Fitting a helical minibinder to a phage glutaredoxin

A lone tryptophan sits on a helix in the binding site of our target, a glutaredoxin from Caudoviricetes, the tailed phages. Around it lie small nonpolar side chains, a glutamate, and several lysines and arginines.

Target sequence: MDSIMSQPYKIIVYSKPACVQCNAVKKWLDERQIAYETFDVTTDDGAEGFAKITGWGYQQVPVTVVRDTESNELVEHFGGNAVTKLLGYFPKDQFPRIKK

Starting binder sequence: SEKEEKLKLFLEALKIAIKEKAISIEELEKLSEDEFKQKLFDRSSKVAEKYLDAGKISEDEYEAYTDALAEKIDDFSAEKLLKILREAEKEVQ

A model of the two together, with the target as the first chain:
């Protein structure tokens, strides 16, 4: 189902519980059936990943990471309101919002 | 300005949610600030989604509304949000 042919980029969302903007990013991805991984930075596993993003200078979640699906190379990372950036990777005509 | 436009979109989205009876101030007052903010976002964005599905707003409008909701709900305190909700409720009557 999650074939490499259907999604050119892998998305990772670093998040925490009760995070409104984290939920907004996830909602946008869910509505378009875009697969993503999420890491809760308040857990032991998530804290290791959070140390990586603090090395990039982020102090808060959400932080969205874009990797090339085939090469797994890092393409971009950004914080906060990710929708405008994500539209550049997942254009509406190729990844339309799915009703239901 | 962009600040003014985003605040306007935020207030419009809240008024639509109140008009659709998706918001209960009584229910929200009982929640922790984090739970209050998350539930307010979930309920108001769901109404905007229903409007999109019904063809009442465009996809661009829906995305603008949900962006404004997420930002302003995150930025404002629960106390300020409650005040805004009560004022919006009066205006919707």
């Amino acid at each position: 189902m999650d074939s490499i042919m259907s999604q050119p980029y892998k998305i990772i969302v670093y998040s925490k519980p009760a995070c409104v903007q984290c939920n907004a990013v996830k909602k946008w991805l869910d509505e378009r059936q875009i697969a993503y991984e999420t890491f809760d930075v308040t857990t032991d596993d998530g804290a290791e990943g959070f140390a990586k993003i603090t090395g990039w200078g982020y102090q808060q979640v959400p932080v969205t990471v874009v990797r090339d699906t085939e090469s797994n190379e890092l393409v971009e990372h950004f914080g906060g309101n990710a929708v405008t950036k994500l539209l550049g990777y997942f254009p509406k005509d190729q990844f339309p919002r799915i009703k239901k | 300005s962009e600040k003014e436009e985003k605040l306007k979109l935020f207030l419009e989205a809240l008024k639509i949610a109140i008009k659709e009876k998706a918001i209960s101030i009584e229910e929200l007052e009982k929640l922790s600030e984090d739970e209050f903010k998350q539930k307010l976002f979930d309920r108001s964005s769901k109404v905007a989604e229903k409007y999109l599905d019904a063809g009442k707003i465009s996809e661009d409008e829906y995305e603008a509304y949900t962006d404004a909701l997420a930002e302003k709900i995150d930025d404002f305190s629960a106390e300020k949000l409650l005040k805004i909700l009560r004022e919006a409720e009066k205006e919707v009557q």

All structures here are models, so read every change in binding as a prediction rather than a measurement.

The binder meets the target through its helices 3 and 4. Binder Phe41 rests on target Val20 and Ala24, while a series of binder carboxylates pair with target Lys27, Arg32, Lys92 and Arg97. Each mutant is built from, and compared with, the best design so far, which we call the template. All edits are to the binder.

Asp42→Ser, in helix 3, leaves predicted affinity about where it was. The aspartate hydrogen-bonds to target Asn23, whereas the shorter serine makes no lasting contact, and binder Gln38 also slips off Asn23. These polar contacts seem to add little, perhaps because water is an equally good partner.

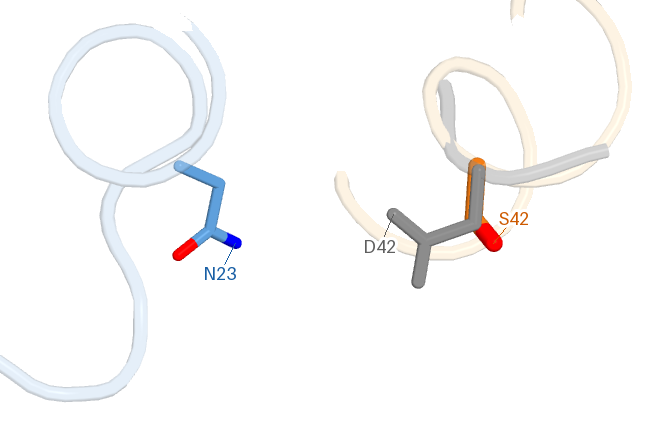
Asp42→Ser near Asn23, with the old side chain in gray, the new one in orange and the target's residues in blue. The close-ups each come from a single predicted structure, whose polar contacts are dashed; the text goes by what most predictions agree on, which may be fewer bonds.

With Glu63→Asp, in helix 4, the binder is predicted to bind more tightly. The glutamate forms salt bridges with target Arg32 and Lys92. Aspartate, one carbon shorter, keeps Arg32 and trades Lys92 for a hydrogen bond to Trp28 and contact with Val83. Binder Ala70 also settles against target Gln21. The same charge on a shorter arm apparently fits more snugly, and this mutant becomes the template.

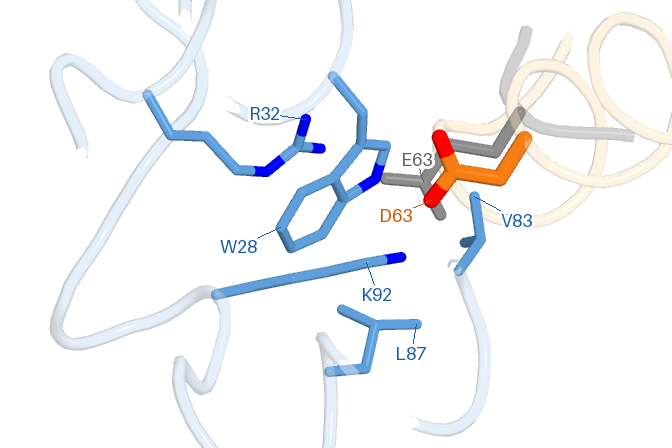
Glu63→Asp with target Trp28, Arg32, Val83, Leu87 and Lys92.

Glu49→Arg, in helix 3, makes no real difference to predicted binding. The glutamate pairs with target Lys27 and Arg97 but lies close to the like-charged Glu31. Arginine reverses this, pairing with Glu31 and sitting near Arg97, and it adds a hydrogen bond to the backbone of target Ile98. Arg97 meanwhile leaves binder Leu52 and Asp53 for residues 59, 62 and 63. Among such mixed charges, gains and losses plausibly cancel, and we keep the glutamate.

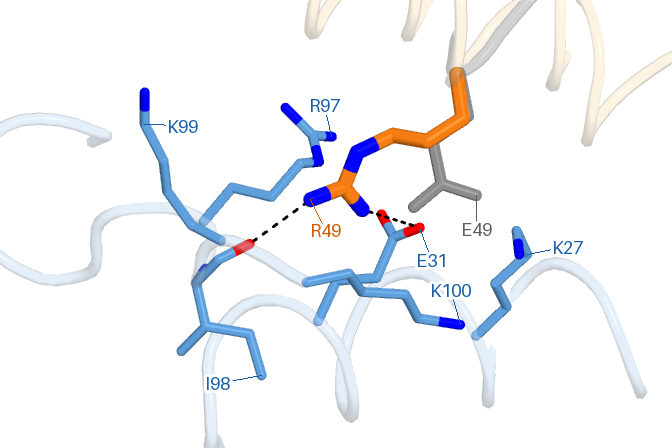
Glu49→Arg with target Lys27, Glu31, Arg97, Ile98, Lys99 and Lys100.

Predicted affinity falls sharply with Leu52→Arg, also in helix 3. Leucine lies against target Arg97. The arginine does too, but it brings a positive charge with it, and binder Tyr62 loses its hydrogen bond to target Glu31. Repulsion from Arg97 is the likely cost.

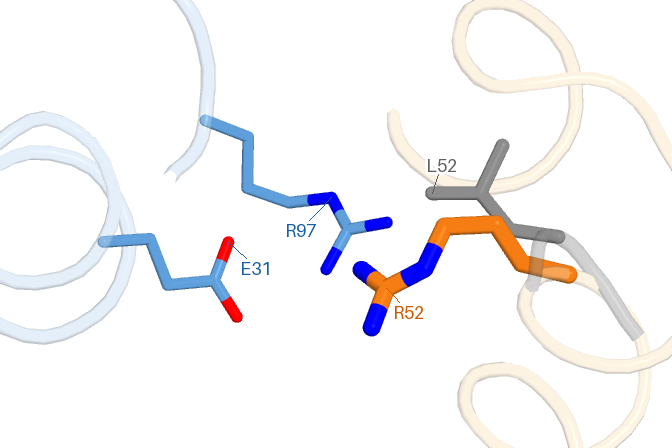
Leu52→Arg beside target Glu31 and Arg97.

The helix 4 mutant Glu59→Trp is predicted to bind much more weakly. Glutamate here makes a salt bridge with target Arg32 and touches Lys92. The indole gives up both and leans on Pro96 and Arg97. Its new packing seems a poor substitute for a negative charge in so basic a neighborhood.

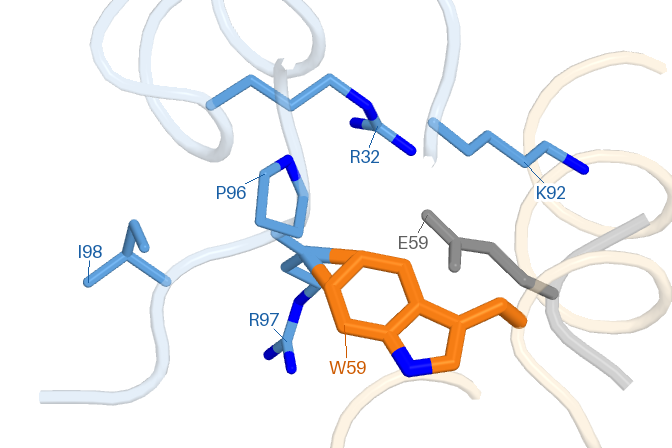
Glu59→Trp among target Arg32, Lys92, Pro96, Arg97 and Ile98.

After Asp34→Ala, in helix 3, predicted affinity is essentially unchanged. Aspartate rests against Ala18 in a target loop, and alanine only grazes it. The carboxylate has no charged partner here, which may explain why it is not missed.

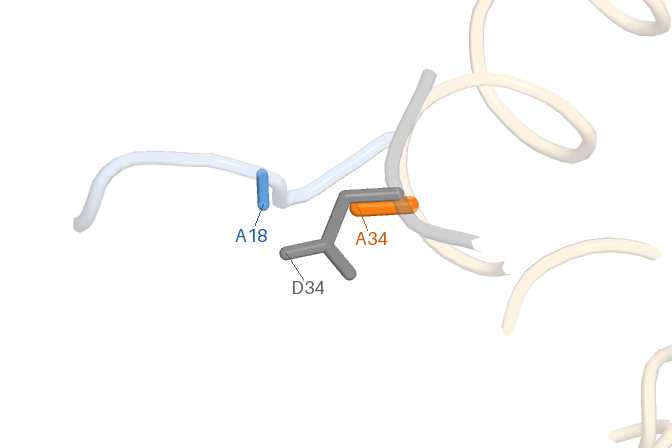
Asp34→Ala next to target Ala18.

Lys6→Gln is likewise predicted to bind about as well as the template. This position is in helix 1, and neither side chain keeps any contact with the target, so removing the charge has little to act on. The template stays as it is.

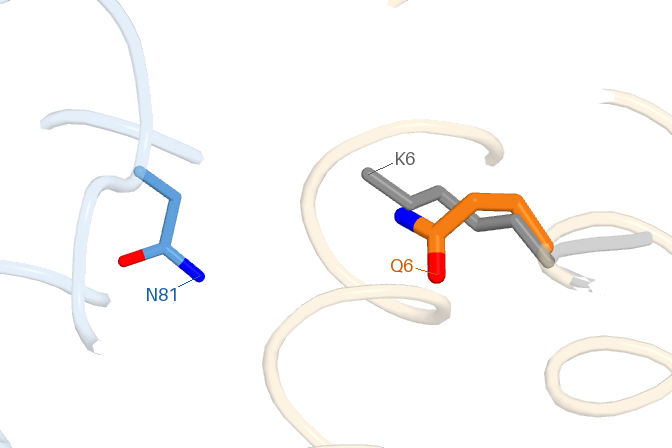
Lys6→Gln, shown with target Asn81.

With Glu59→Tyr, predicted affinity falls. The tyrosine ring lies against target Arg97, but the glutamate's salt bridge to Arg32 and its contact with Lys92 are gone. As with tryptophan, a neutral aromatic does not appear to repay the loss of the acid.

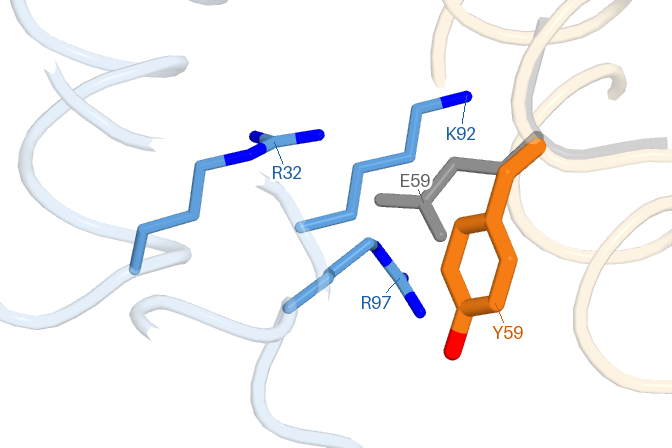
Glu59→Tyr with target Arg32, Lys92 and Arg97.

Glu59→Arg is predicted to bind far more weakly. Where glutamate pairs with target Arg32, arginine places a positive charge close to Arg32, Lys92 and Arg97 at once. Elsewhere, binder Glu49 loses its salt bridge to Lys27 and binder Asp67 its hydrogen bond to Asn81. Turning attraction into repulsion probably unsettles the wider interface, and Glu59 remains in the template.

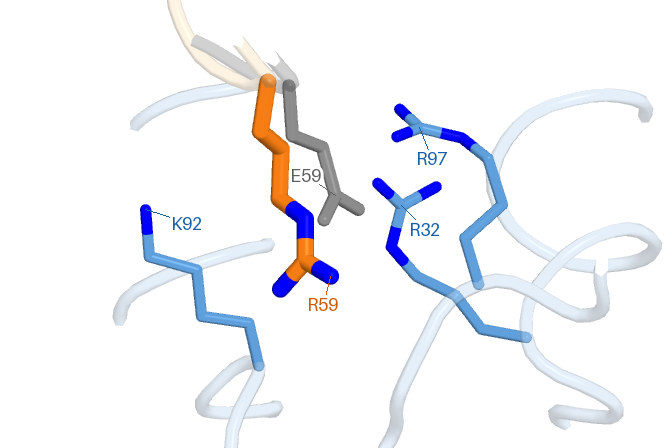
Glu59→Arg among target Arg32, Lys92 and Arg97.

Predicted affinity rises with Thr66→Phe, in helix 4. Threonine has no persistent contact with the target, whereas the phenyl ring nestles against Ala24, Lys27, Trp28 and Val83. Binder Glu59 gains a backbone hydrogen bond to target Lys92, and binder Ala70 leaves Gln21. The ring probably covers nonpolar surface that threonine is too short to reach; even a lysine offers such surface along its carbon chain. This mutant is the new template.

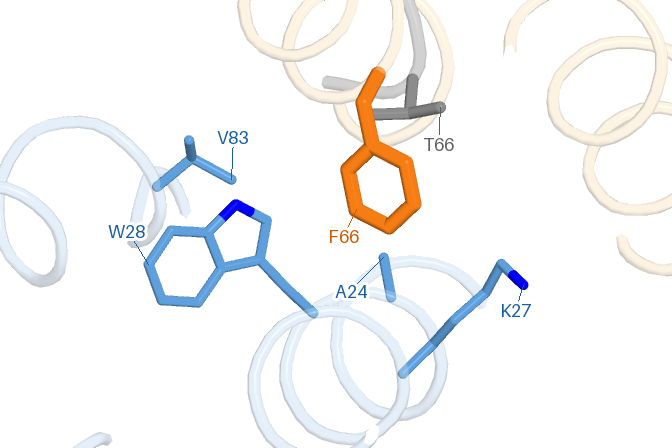
Thr66→Phe with target Ala24, Lys27, Trp28 and Val83.

Ser45→Asp, in helix 3, has no appreciable effect on predicted binding. Serine only brushes target Lys27, and aspartate forms a salt bridge with it. However, hydrogen bonds disappear between binder Glu59 and target Lys92, Tyr62 and Glu31, and Asp63 and Trp28. These losses may offset the new ion pair, and the edit is not kept.

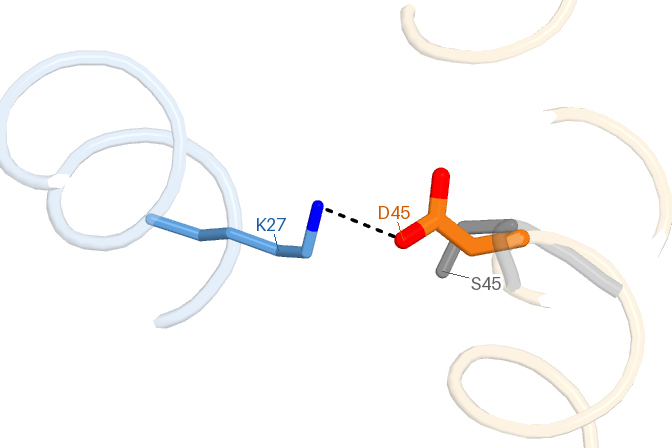
Ser45→Asp beside target Lys27.

The mutant Leu52→Ala is predicted to bind more tightly. Leucine presses against target Arg97, while alanine only just reaches Arg97 and Lys99. The surrounding contacts shift: Arg97 parts from binder Glu49 and pairs with binder Glu59, which leaves Lys92. Binder Tyr62 now lies against target Glu31, and binder Gln38 against Val20. A small neutral side chain may give Arg97 room to find a better position, which also fits the result with the large, positive arginine. Ala52 joins the template.

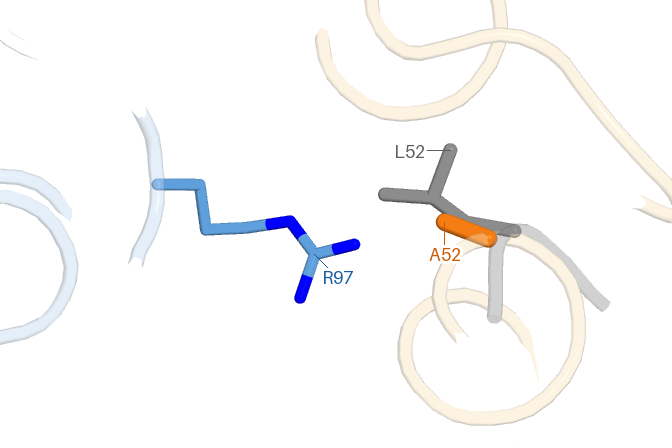
Leu52→Ala next to target Arg97.

Predicted affinity holds steady with Asp60→Asn, in helix 4. The salt bridge to target Lys92 becomes a hydrogen bond to the same residue. A neutral polar partner seems to be enough at this position, though it offers no reason to change the template.

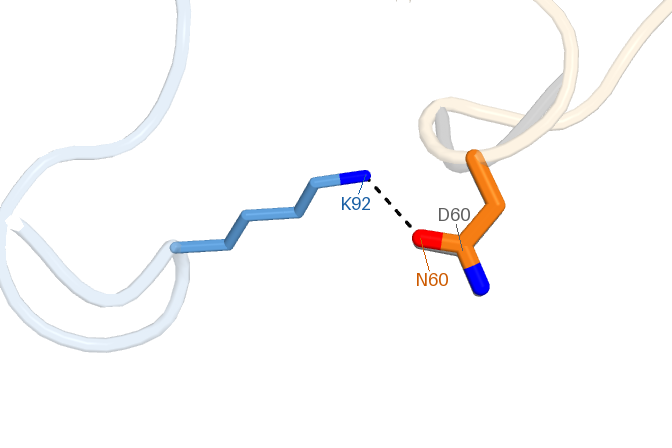
Asp60→Asn beside target Lys92.

Tyr62→Phe, in helix 4, is predicted to bind neither more tightly nor more weakly. Tyrosine hydrogen-bonds to target Glu31 and lies against both Glu31 and Arg97, and phenylalanine retains only the Arg97 contact. Binder Glu49 switches from target Lys27 to Arg97, and binder Asp74 gains a hydrogen bond to Gln21. The hydroxyl looks dispensable, but the template keeps its tyrosine.

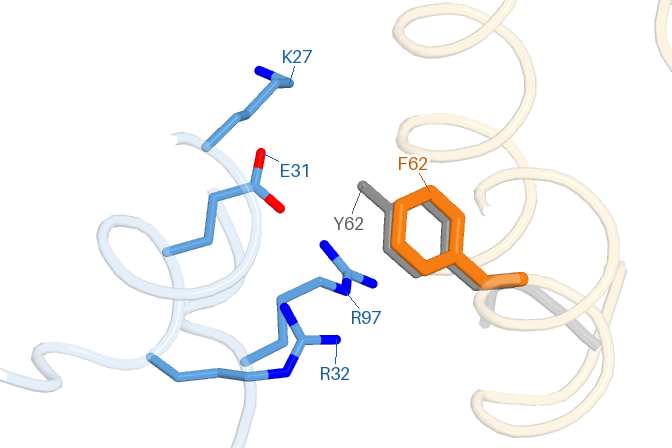
Tyr62→Phe with target Lys27, Glu31, Arg32 and Arg97.

Glu59→Asp leaves predicted affinity much the same and is not carried forward. In the present template the glutamate pairs with target Arg97. Aspartate preserves that salt bridge and adds a backbone hydrogen bond to Lys92. Set beside the tryptophan, tyrosine and arginine mutants, this suggests that negative charge matters more here than exact length.

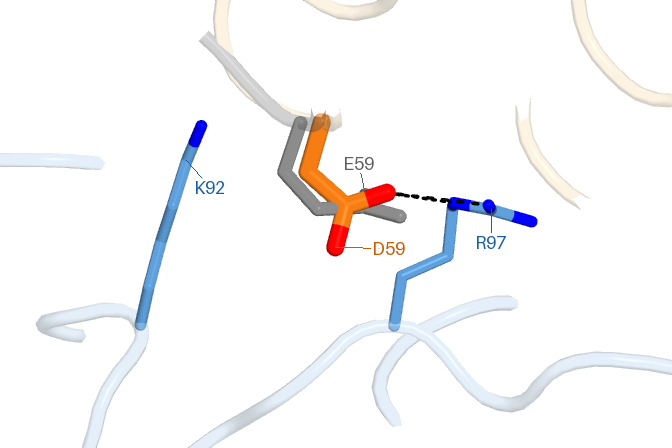
Glu59→Asp with target Lys92 and Arg97.

With Tyr62→Glu, the binder is predicted to bind more weakly. The ring's contacts with target Glu31 and Arg97 give way to a salt bridge with Arg97. That arginine also pairs with binder Glu49 but loses binder Glu59. Binder Asp63 moves from target Leu87 to Val83, Ala70 reaches Asn81, and Gln38 leaves Val20. Since phenylalanine is tolerated, losing the ring is the likely cause, and the added acid may merely compete with Glu59.

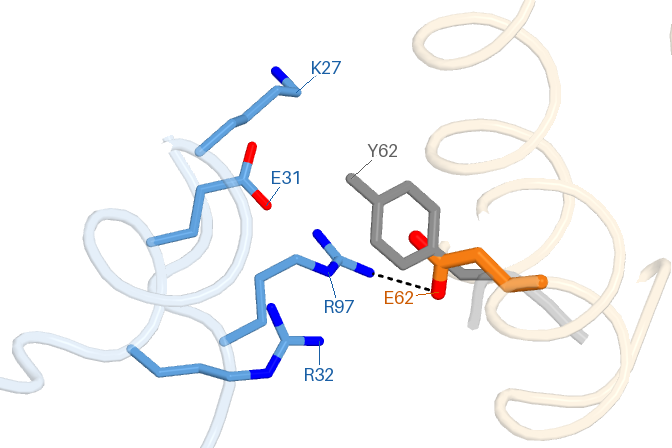
Tyr62→Glu with target Lys27, Glu31, Arg32 and Arg97.

The best design overall carries Leu52→Ala/Glu63→Asp/Thr66→Phe. It is predicted to bind far more tightly than the starting binder, and its interface is modeled with confidence.

Final binder sequence: SEKEEKLKLFLEALKIAIKEKAISIEELEKLSEDEFKQKLFDRSSKVAEKYADAGKISEDEYDAYFDALAEKIDDFSAEKLLKILREAEKEVQ

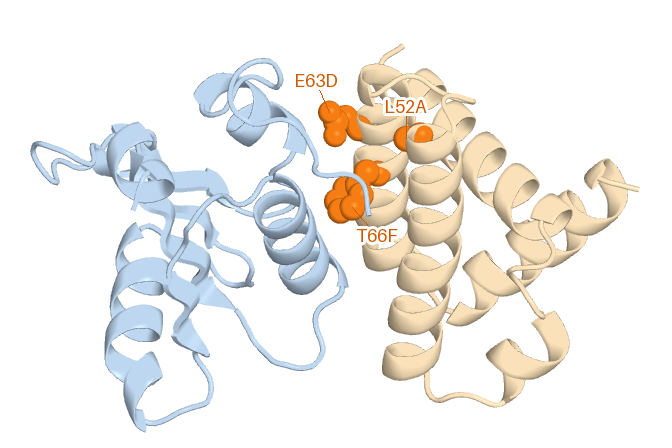
The final complex, with the target in pale blue, the binder in pale orange and the side chains that differ from the start as orange spheres.

For this target, the predictions favor nonpolar packing around Trp28, with acids placed toward the neighboring basic residues. Binder position 66 is well served by a phenyl ring against target Ala24, Lys27, Trp28 and Val83. Binder Phe41 and Ile73 extend that packing to Val20, although neither is varied here. Position 63 favors the short aspartate, which in the final model hydrogen-bonds to Trp28 and pairs with Arg32 and Lys92. Position 59 calls for an acid of either length, position 62 for an aromatic ring, and position 52 for a small neutral side chain beside target Arg97. Positions 6, 34, 42, 45, 49 and 60 each tolerate the one substitution tried.

The models argue against positive charge at 52 or 59, against aromatics at 59, and against trading the ring at 62 for an acid. Even on this basic surface, they favor a well-placed carboxylate over simply adding more of them.